# Reshaping a minibinder against Avd

Avd is a protein of a diversity-generating retroelement, here from Selenomonas sp. Its binding site was mostly helical, with many acidic side chains around a hydrophobic patch and another nonpolar spot on a loop.

Target sequence: MNEEEQVSREEMAEHLARKEPALQIMNKDYENQRAQTFAHAHNPLILRTKLTELAEYSHIALQQFPKRERFILCADIKNAVFDALKLTIRMERRYHKKTTLQDIDVEIDFLRVLIRESCNLGYITPSHSRDWMRHVDECGAILGGLMKYFNNR

Starting binder: KLSYRKRYAIRKVLERIERLYNRYSSDGDLTEEDRRAFRRYLRRAARAVARFIRSSGGDDDRANLAKFIVAVREISRQFVEDIERLRRRRR

In silico complex, binder last:
């Protein structure tokens, strides 16, 4: 079930609960399920956790890069991941999250381009590039859900 | 038009340029050859930024962003290569 269907279902459940006292008991169970789903899909801590895992993966992957890239490509990849983490912490503290989420999205796009370029330059294999990109895409999917949720507010 | 995403991307590149400048100027004394290398870097980066600003928006934004990032990475690589060569000759 995608996040758009889940948000629409939440709105419908709240409407129905207001109309029927018996549905209030069912709505409590739905609210618990919705809260758990929201915490998993839209919780900024989940994005922070996944970005931390990506940073650990990236640290290892960067060890095979040539030393001439230390202050260019390696630095750019490290900065993109850590800037995304910093922005995620900032997003947790802000009332209006839209621009901060857009900034994180740009950092994710930076990472995708830089990983692809790393493969094009021969520093990583195509198989390694796909695996690294999968970690990035996990972060992107979580971010996409947060963006949809907060754009509707 | 210059989207918020494009402005953010340009700022990231400018921050990279600043970090590289600070790295090689931390000893305090840049030679004139060092300054010429940095001016070439800035001029090439400025041209890349100008092309990116003029680029179309929409679905082409990802392709234009990729071209921008790759171009600036290559320009930065050339600058680092040039400045490191100059520093080796001074040893």
């Amino acid at each position: 079930m995608n996040e758009e269907e889940q948000v629409s279902r939440e709105e419908m459940a709240e409407h129905l609960a207001r109309k029927e006292p018996a549905l209030q008991i069912m709505n409590k169970d739905y609210e618990n399920q919705r809260a758990q789903t929201f915490a998993h899909a839209h919780n900024p801590l989940i994005l922070r956790t996944k970005l931390t895992e990506l940073a650990e993966y990236s640290h290892i992957a960067l060890q095979q890069f040539p030393k001439r890239e230390r202050f260019i490509l390696c630095a750019d990849i490290k900065n993109a991941v850590f800037d995304a983490l910093k922005l995620t912490i900032r997003m947790e503290r802000r009332y209006h999250k839209k621009t901060t989420l857009q900034d994180i999205d740009v950092e994710i796009d930076f990472l995708r381009v830089l990983i692809r370029e790393s493969c094009n330059l021969g520093y990583i294999t195509p198989s390694h590039s796909r695996d690294w990109m999968r970690h990035v895409d996990e972060c992107g999917a979580i971010l996409g859900g947060l963006m949809k949720y907060f754009n509707n507010r | 038009k210059l989207s918020y995403r494009k402005r953010y991307a340009i700022r990231k590149v400018l921050e990279r340029i600043e970090r590289l400048y600070n790295r090689y100027s931390s000893d305090g004394d840049l030679t004139e050859e060092d300054r010429r290398a940095f001016r070439r870097y800035l001029r090439r980066a400025a041209r890349a930024v100008a092309r990116f600003i003029r680029s179309s928006g929409g679905d082409d934004d990802r392709a234009n962003l990729a071209k921008f990032i790759v171009a600036v990475r290559e320009i930065s690589r050339q600058f680092v290569e040039d400045i490191e060569r100059l520093r080796r000759r001074r040893r």

The 91-residue binder met Avd through helices 1 and 3. Each mutant was compared with the parent sequence, the best design up to that point. All structures and shifts in binding were computed, and none was checked by experiment.

## 1. R5W, R16M and L20F

In binder helix 1, R5 formed salt bridges with Avd's D105 and D109, R16 paired with D76, and L20 grazed F71. Predicted affinity fell. W5 kept only a contact with target V106, M16 lay against D76 and F110, and F20 reached I72. Losing those salt bridges may have hurt, but no single change could be blamed.

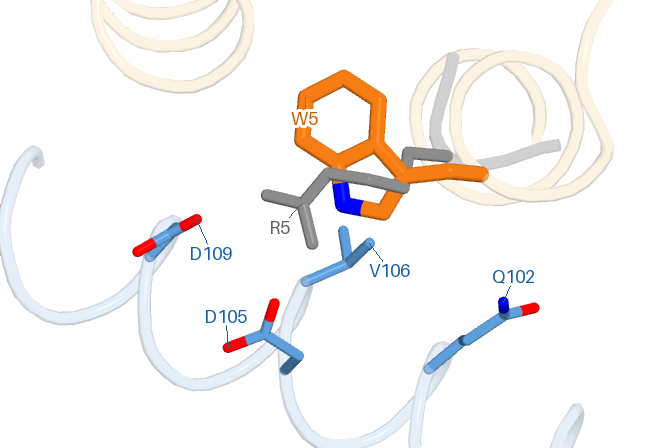
R5W near target Q102, D105, V106 and D109, with the old side chain gray, the new one orange and target residues blue. In every panel, a dashed line is a polar contact in that particular model; the description keeps to bonds found in a majority of the models.

## 2. A66L

The binder's A66, in helix 3, rested against target V113. Leucine was predicted to be strongly deleterious. No reliable binding arrangement emerged, suggesting too little room for the larger side chain.

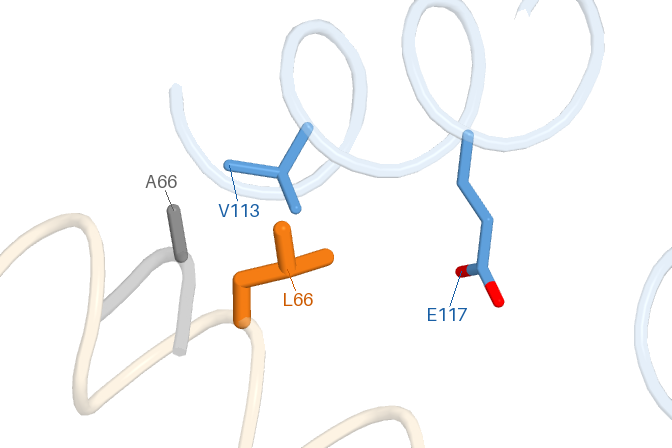
A66L with target V113 and E117.

## 3. R73K

Farther along helix 3, R73 made a salt bridge with Avd's E69. With lysine, predicted affinity fell sharply. The binder shifted, and K73 lay against target L73 and E117 without that bridge. Its charge may have been poorly accommodated beside the target's leucine.

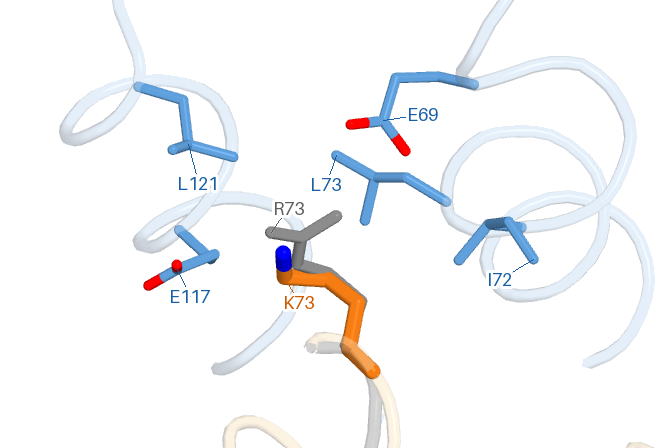
R73K among target E69, I72, L73, E117 and L121.

## 4. A66V

This change put valine in place of the binder alanine touching target V113. Predicted affinity dropped steeply, and the complex could not be modelled with confidence. As with leucine, crowding was the likely cause.

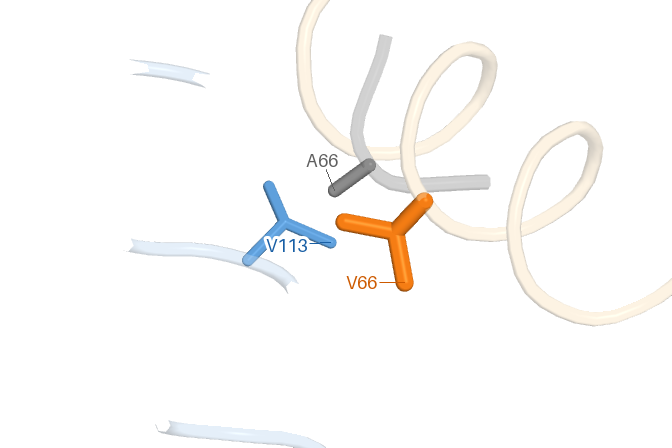
A66V beside target V113.

## 5. R62I

R62, in binder helix 3, paired with target D109 while sitting near the positively charged R112. The change was predicted to be highly deleterious. I62 only brushed D109, so the lost salt bridge probably outweighed any relief from repulsion.

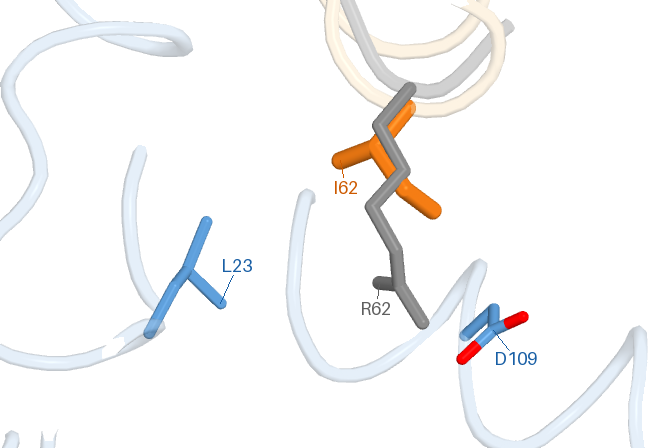
R62I with target L23 and D109, the old binder overlaid on the new pose.

## 6. R73L

Here leucine replaced the binder arginine that bridged to target E69. Predicted affinity rose, and the mutant became the parent sequence. The new leucine packed against Avd's own L73, while binder R77 took over the bridge to E69. This suggested a good division of labor, with an uncharged side chain on the nonpolar surface and a neighbor satisfying the acid.

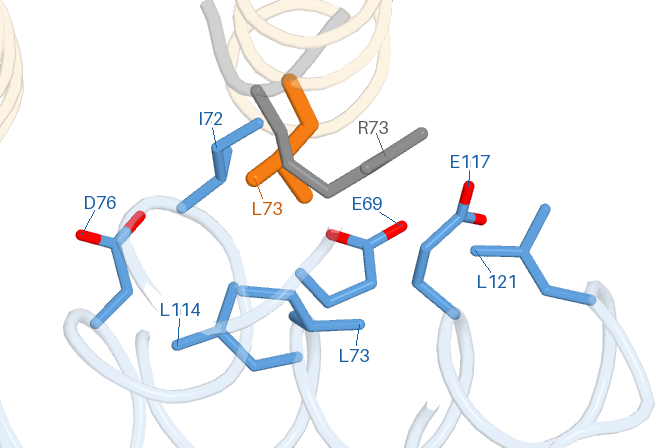
R73L among target E69, I72, L73, L114 and E117.

## 7. K12L

In helix 1, K12 bridged to Avd's D83 and E107 and lay against E107 and F110. Leucine was predicted to be neutral. It kept the packing without either salt bridge, so the lysine's hydrocarbon stem may have mattered more than its charge.

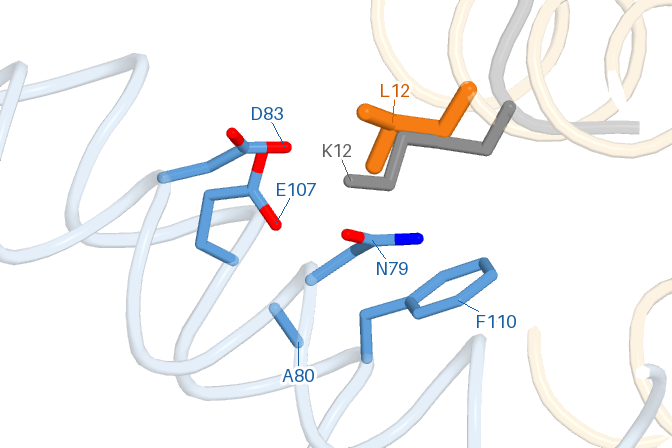
K12L near target D83, E107 and F110.

## 8. E81Q

The binder's E81, in helix 3, had no lasting contact with Avd. Predicted affinity held steady. Glutamine made none either, which probably explained why removing the charge mattered little.

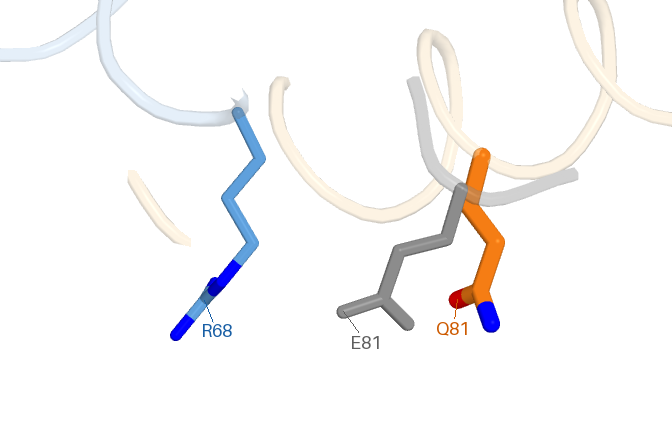
E81Q with target R68.

## 9. Y4R

Near the start of helix 1, Y4 touched target Q102 and hydrogen-bonded to D103. Arginine was predicted to be beneficial and was carried forward. R4 formed a salt bridge with D103 and packed against T99 and Q102, while binder A9 and I69 regained contacts with target F110 and L114, respectively. Arginine complemented this acidic edge, but the contacts did not settle whether the gain arose there or from snugger packing elsewhere.

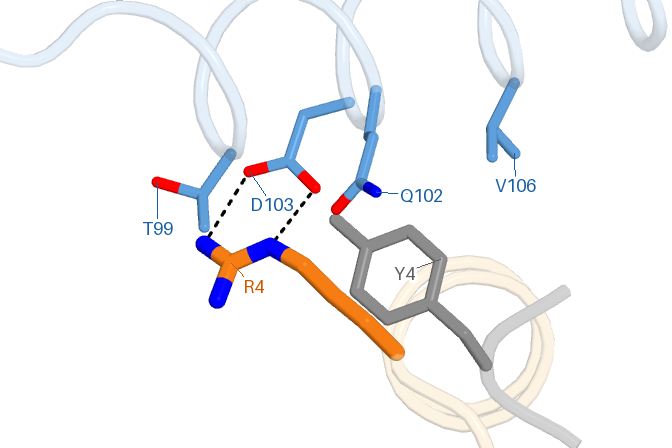
Y4R beside target T99, Q102, D103 and V106.

## 10. R62K

Lysine replaced the binder arginine paired with target D109. The swap left predicted affinity essentially unchanged. K62 preserved the salt bridge and remained near target R112. Set against the isoleucine result, this suggested that either long, positive side chain could serve.

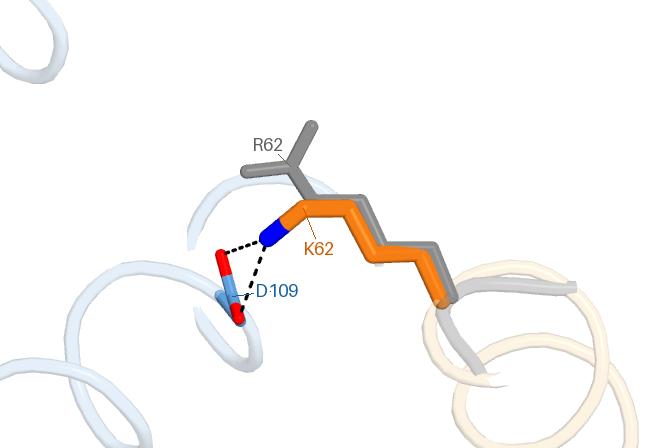
R62K with target D109, the old binder overlaid on the new pose.

## 11. Y21F

Y21, in binder helix 1, made no steady contact with the target. Removing its hydroxyl was predicted to be neutral. F21 also stayed out of the interface, presumably leaving it undisturbed.

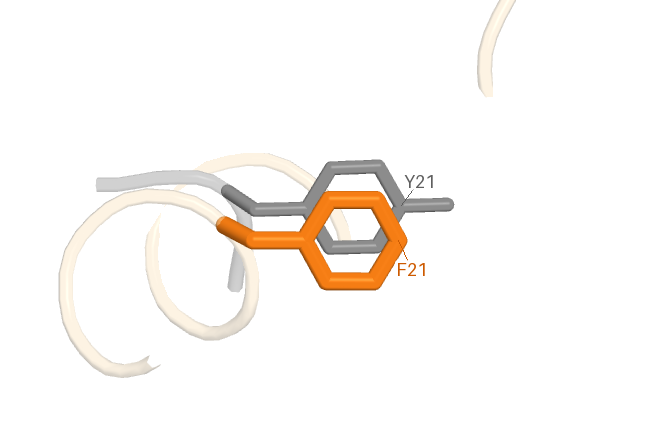
Y21F, with no target residue near enough to draw.

## 12. V13I, R23N and R77H

In helix 1, V13 had no persistent partner and R23 lay on target F71, while R77 in helix 3 bridged to E69 and touched I72. Together, the changes scarcely moved predicted affinity. I13 reached target F110, N23 stayed on F71, and H77 hydrogen-bonded to E69 while retaining I72. Similar contacts may have substituted for the old ones, or opposing effects may have cancelled.

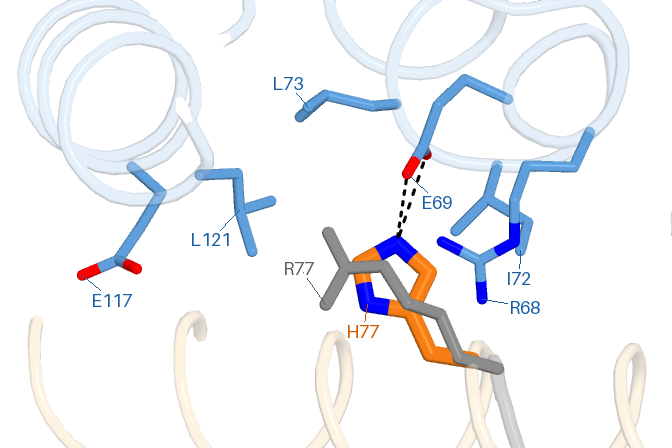
R77H near target R68, E69, I72 and L73.

## 13. Y24V, S76K and R77H

Y24 in helix 1 had no steady target contact. In helix 3, S76 skimmed Avd's I72, and R77 engaged E69 and I72. Predicted affinity rose, and all three changes entered the parent sequence.

K76 lay along target I72 and formed a salt bridge with D76, H77 hydrogen-bonded to E69, and V24 remained unengaged. Binder R16 switched from target D76 to D83, and K12 lost E107. Lysine plausibly suited this spot by offering a nonpolar stem to the isoleucine and a charged tip to the aspartate, although no mutant isolated its effect.

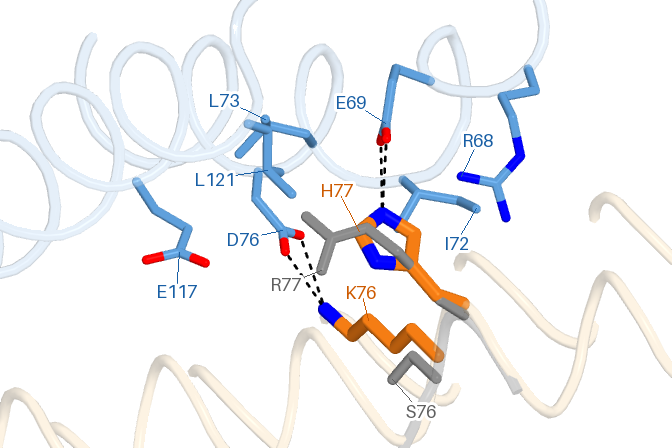
R77H and S76K near target E69, I72, L73 and D76.

## 14. R4D

The binder's R4 paired with target D103, touched T99 and Q102, and hydrogen-bonded to the T99 backbone. Reversing its charge was predicted to be neutral. D4 retained only a glancing contact with Q102. The contacts did not explain this tolerance, which argued against the D103 salt bridge being essential.

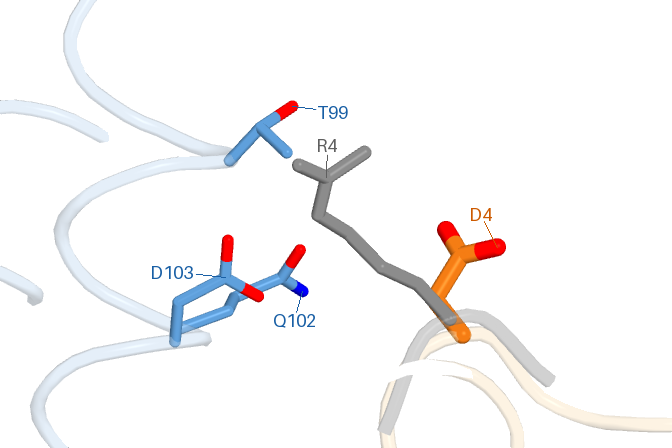
R4D beside target T99, Q102 and D103.

## 15. R4Y, I69V and H77R

Binder R4 bridged to target D103, I69 in helix 3 sat on F110, V113 and L114, and H77 contacted E69 and I72. The combination made little difference to predicted affinity. Y4 hydrogen-bonded to target D103, V69 kept the same hydrophobic partners, and R77 bridged to E69 but approached the like-charged R68. Each position thus kept its main partner, which may explain the result, though individual effects could not be separated.

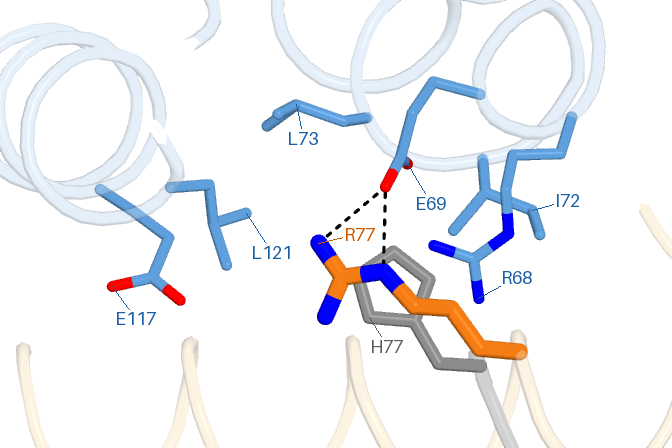
H77R near target R68, E69, I72 and L73.

## 16. I69T

The binder's I69 covered the patch formed by target F110, V113 and L114. Predicted affinity neither rose nor fell appreciably. T69 touched the same residues, and binder L65 gained contacts with D109 and F110. Threonine's branched shape may have preserved enough of the fit despite its hydroxyl.

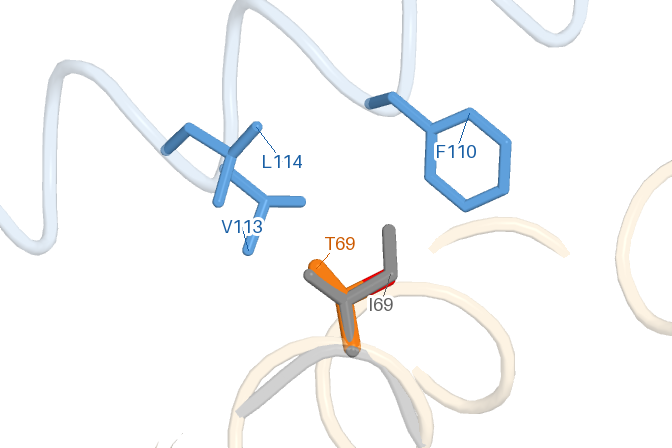
I69T against target F110, V113 and L114.

## 17. R5Y

In helix 1, R5 bridged to target D105 and D109 and leaned on V106. Tyrosine was predicted to be neutral. It stayed on V106 and hydrogen-bonded to D109, perhaps compensating for the lost salt bridges with a polar contact that tryptophan had not made.

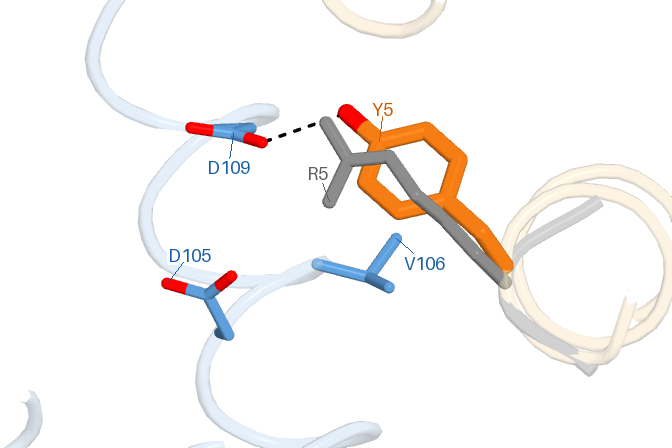
R5Y beside target D105, V106 and D109.

## What Avd wants from a binder

The best design was mutant 13, carrying Y4R, Y24V, R73L, S76K and R77H. Its interface was modelled with confidence, and its predicted affinity was far above that of the starting binder.

Final binder: KLSRRKRYAIRKVLERIERLYNRVSSDGDLTEEDRRAFRRYLRRAARAVARFIRSSGGDDDRANLAKFIVAVLEIKHQFVEDIERLRRRRR

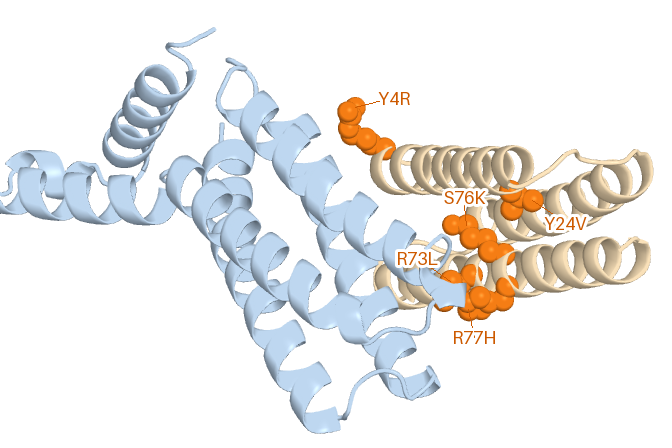
The final complex, with Avd pale blue, the binder pale orange and side chains that differ from the start as orange spheres.

The predictions favored a hydrophobic center bordered by positive side chains. Binder A9, V13, A66 and I69 covered the patch around target F110 and V113, while Y8 lay across V106 and hydrogen-bonded to E107. At the other end, L20, R23 and V80 met the loop bearing target F71 and I72.

The clearest preferences lay in binder helix 3: arginine or lysine at 62 to reach target D109, a small alanine at 66, and leucine at 73 against Avd's L73. K76 and H77, facing target D76 and E69, were favored as part of a set. Arginine was preferred to tyrosine at binder position 4 when tested alone, but that position proved tolerant, as did 5, 12 and 69.

The changes to avoid, on these predictions, were added bulk at binder position 66, a nonpolar side chain at 62, lysine at 73, and replacing R5, R16 and L20 together with large hydrophobic residues.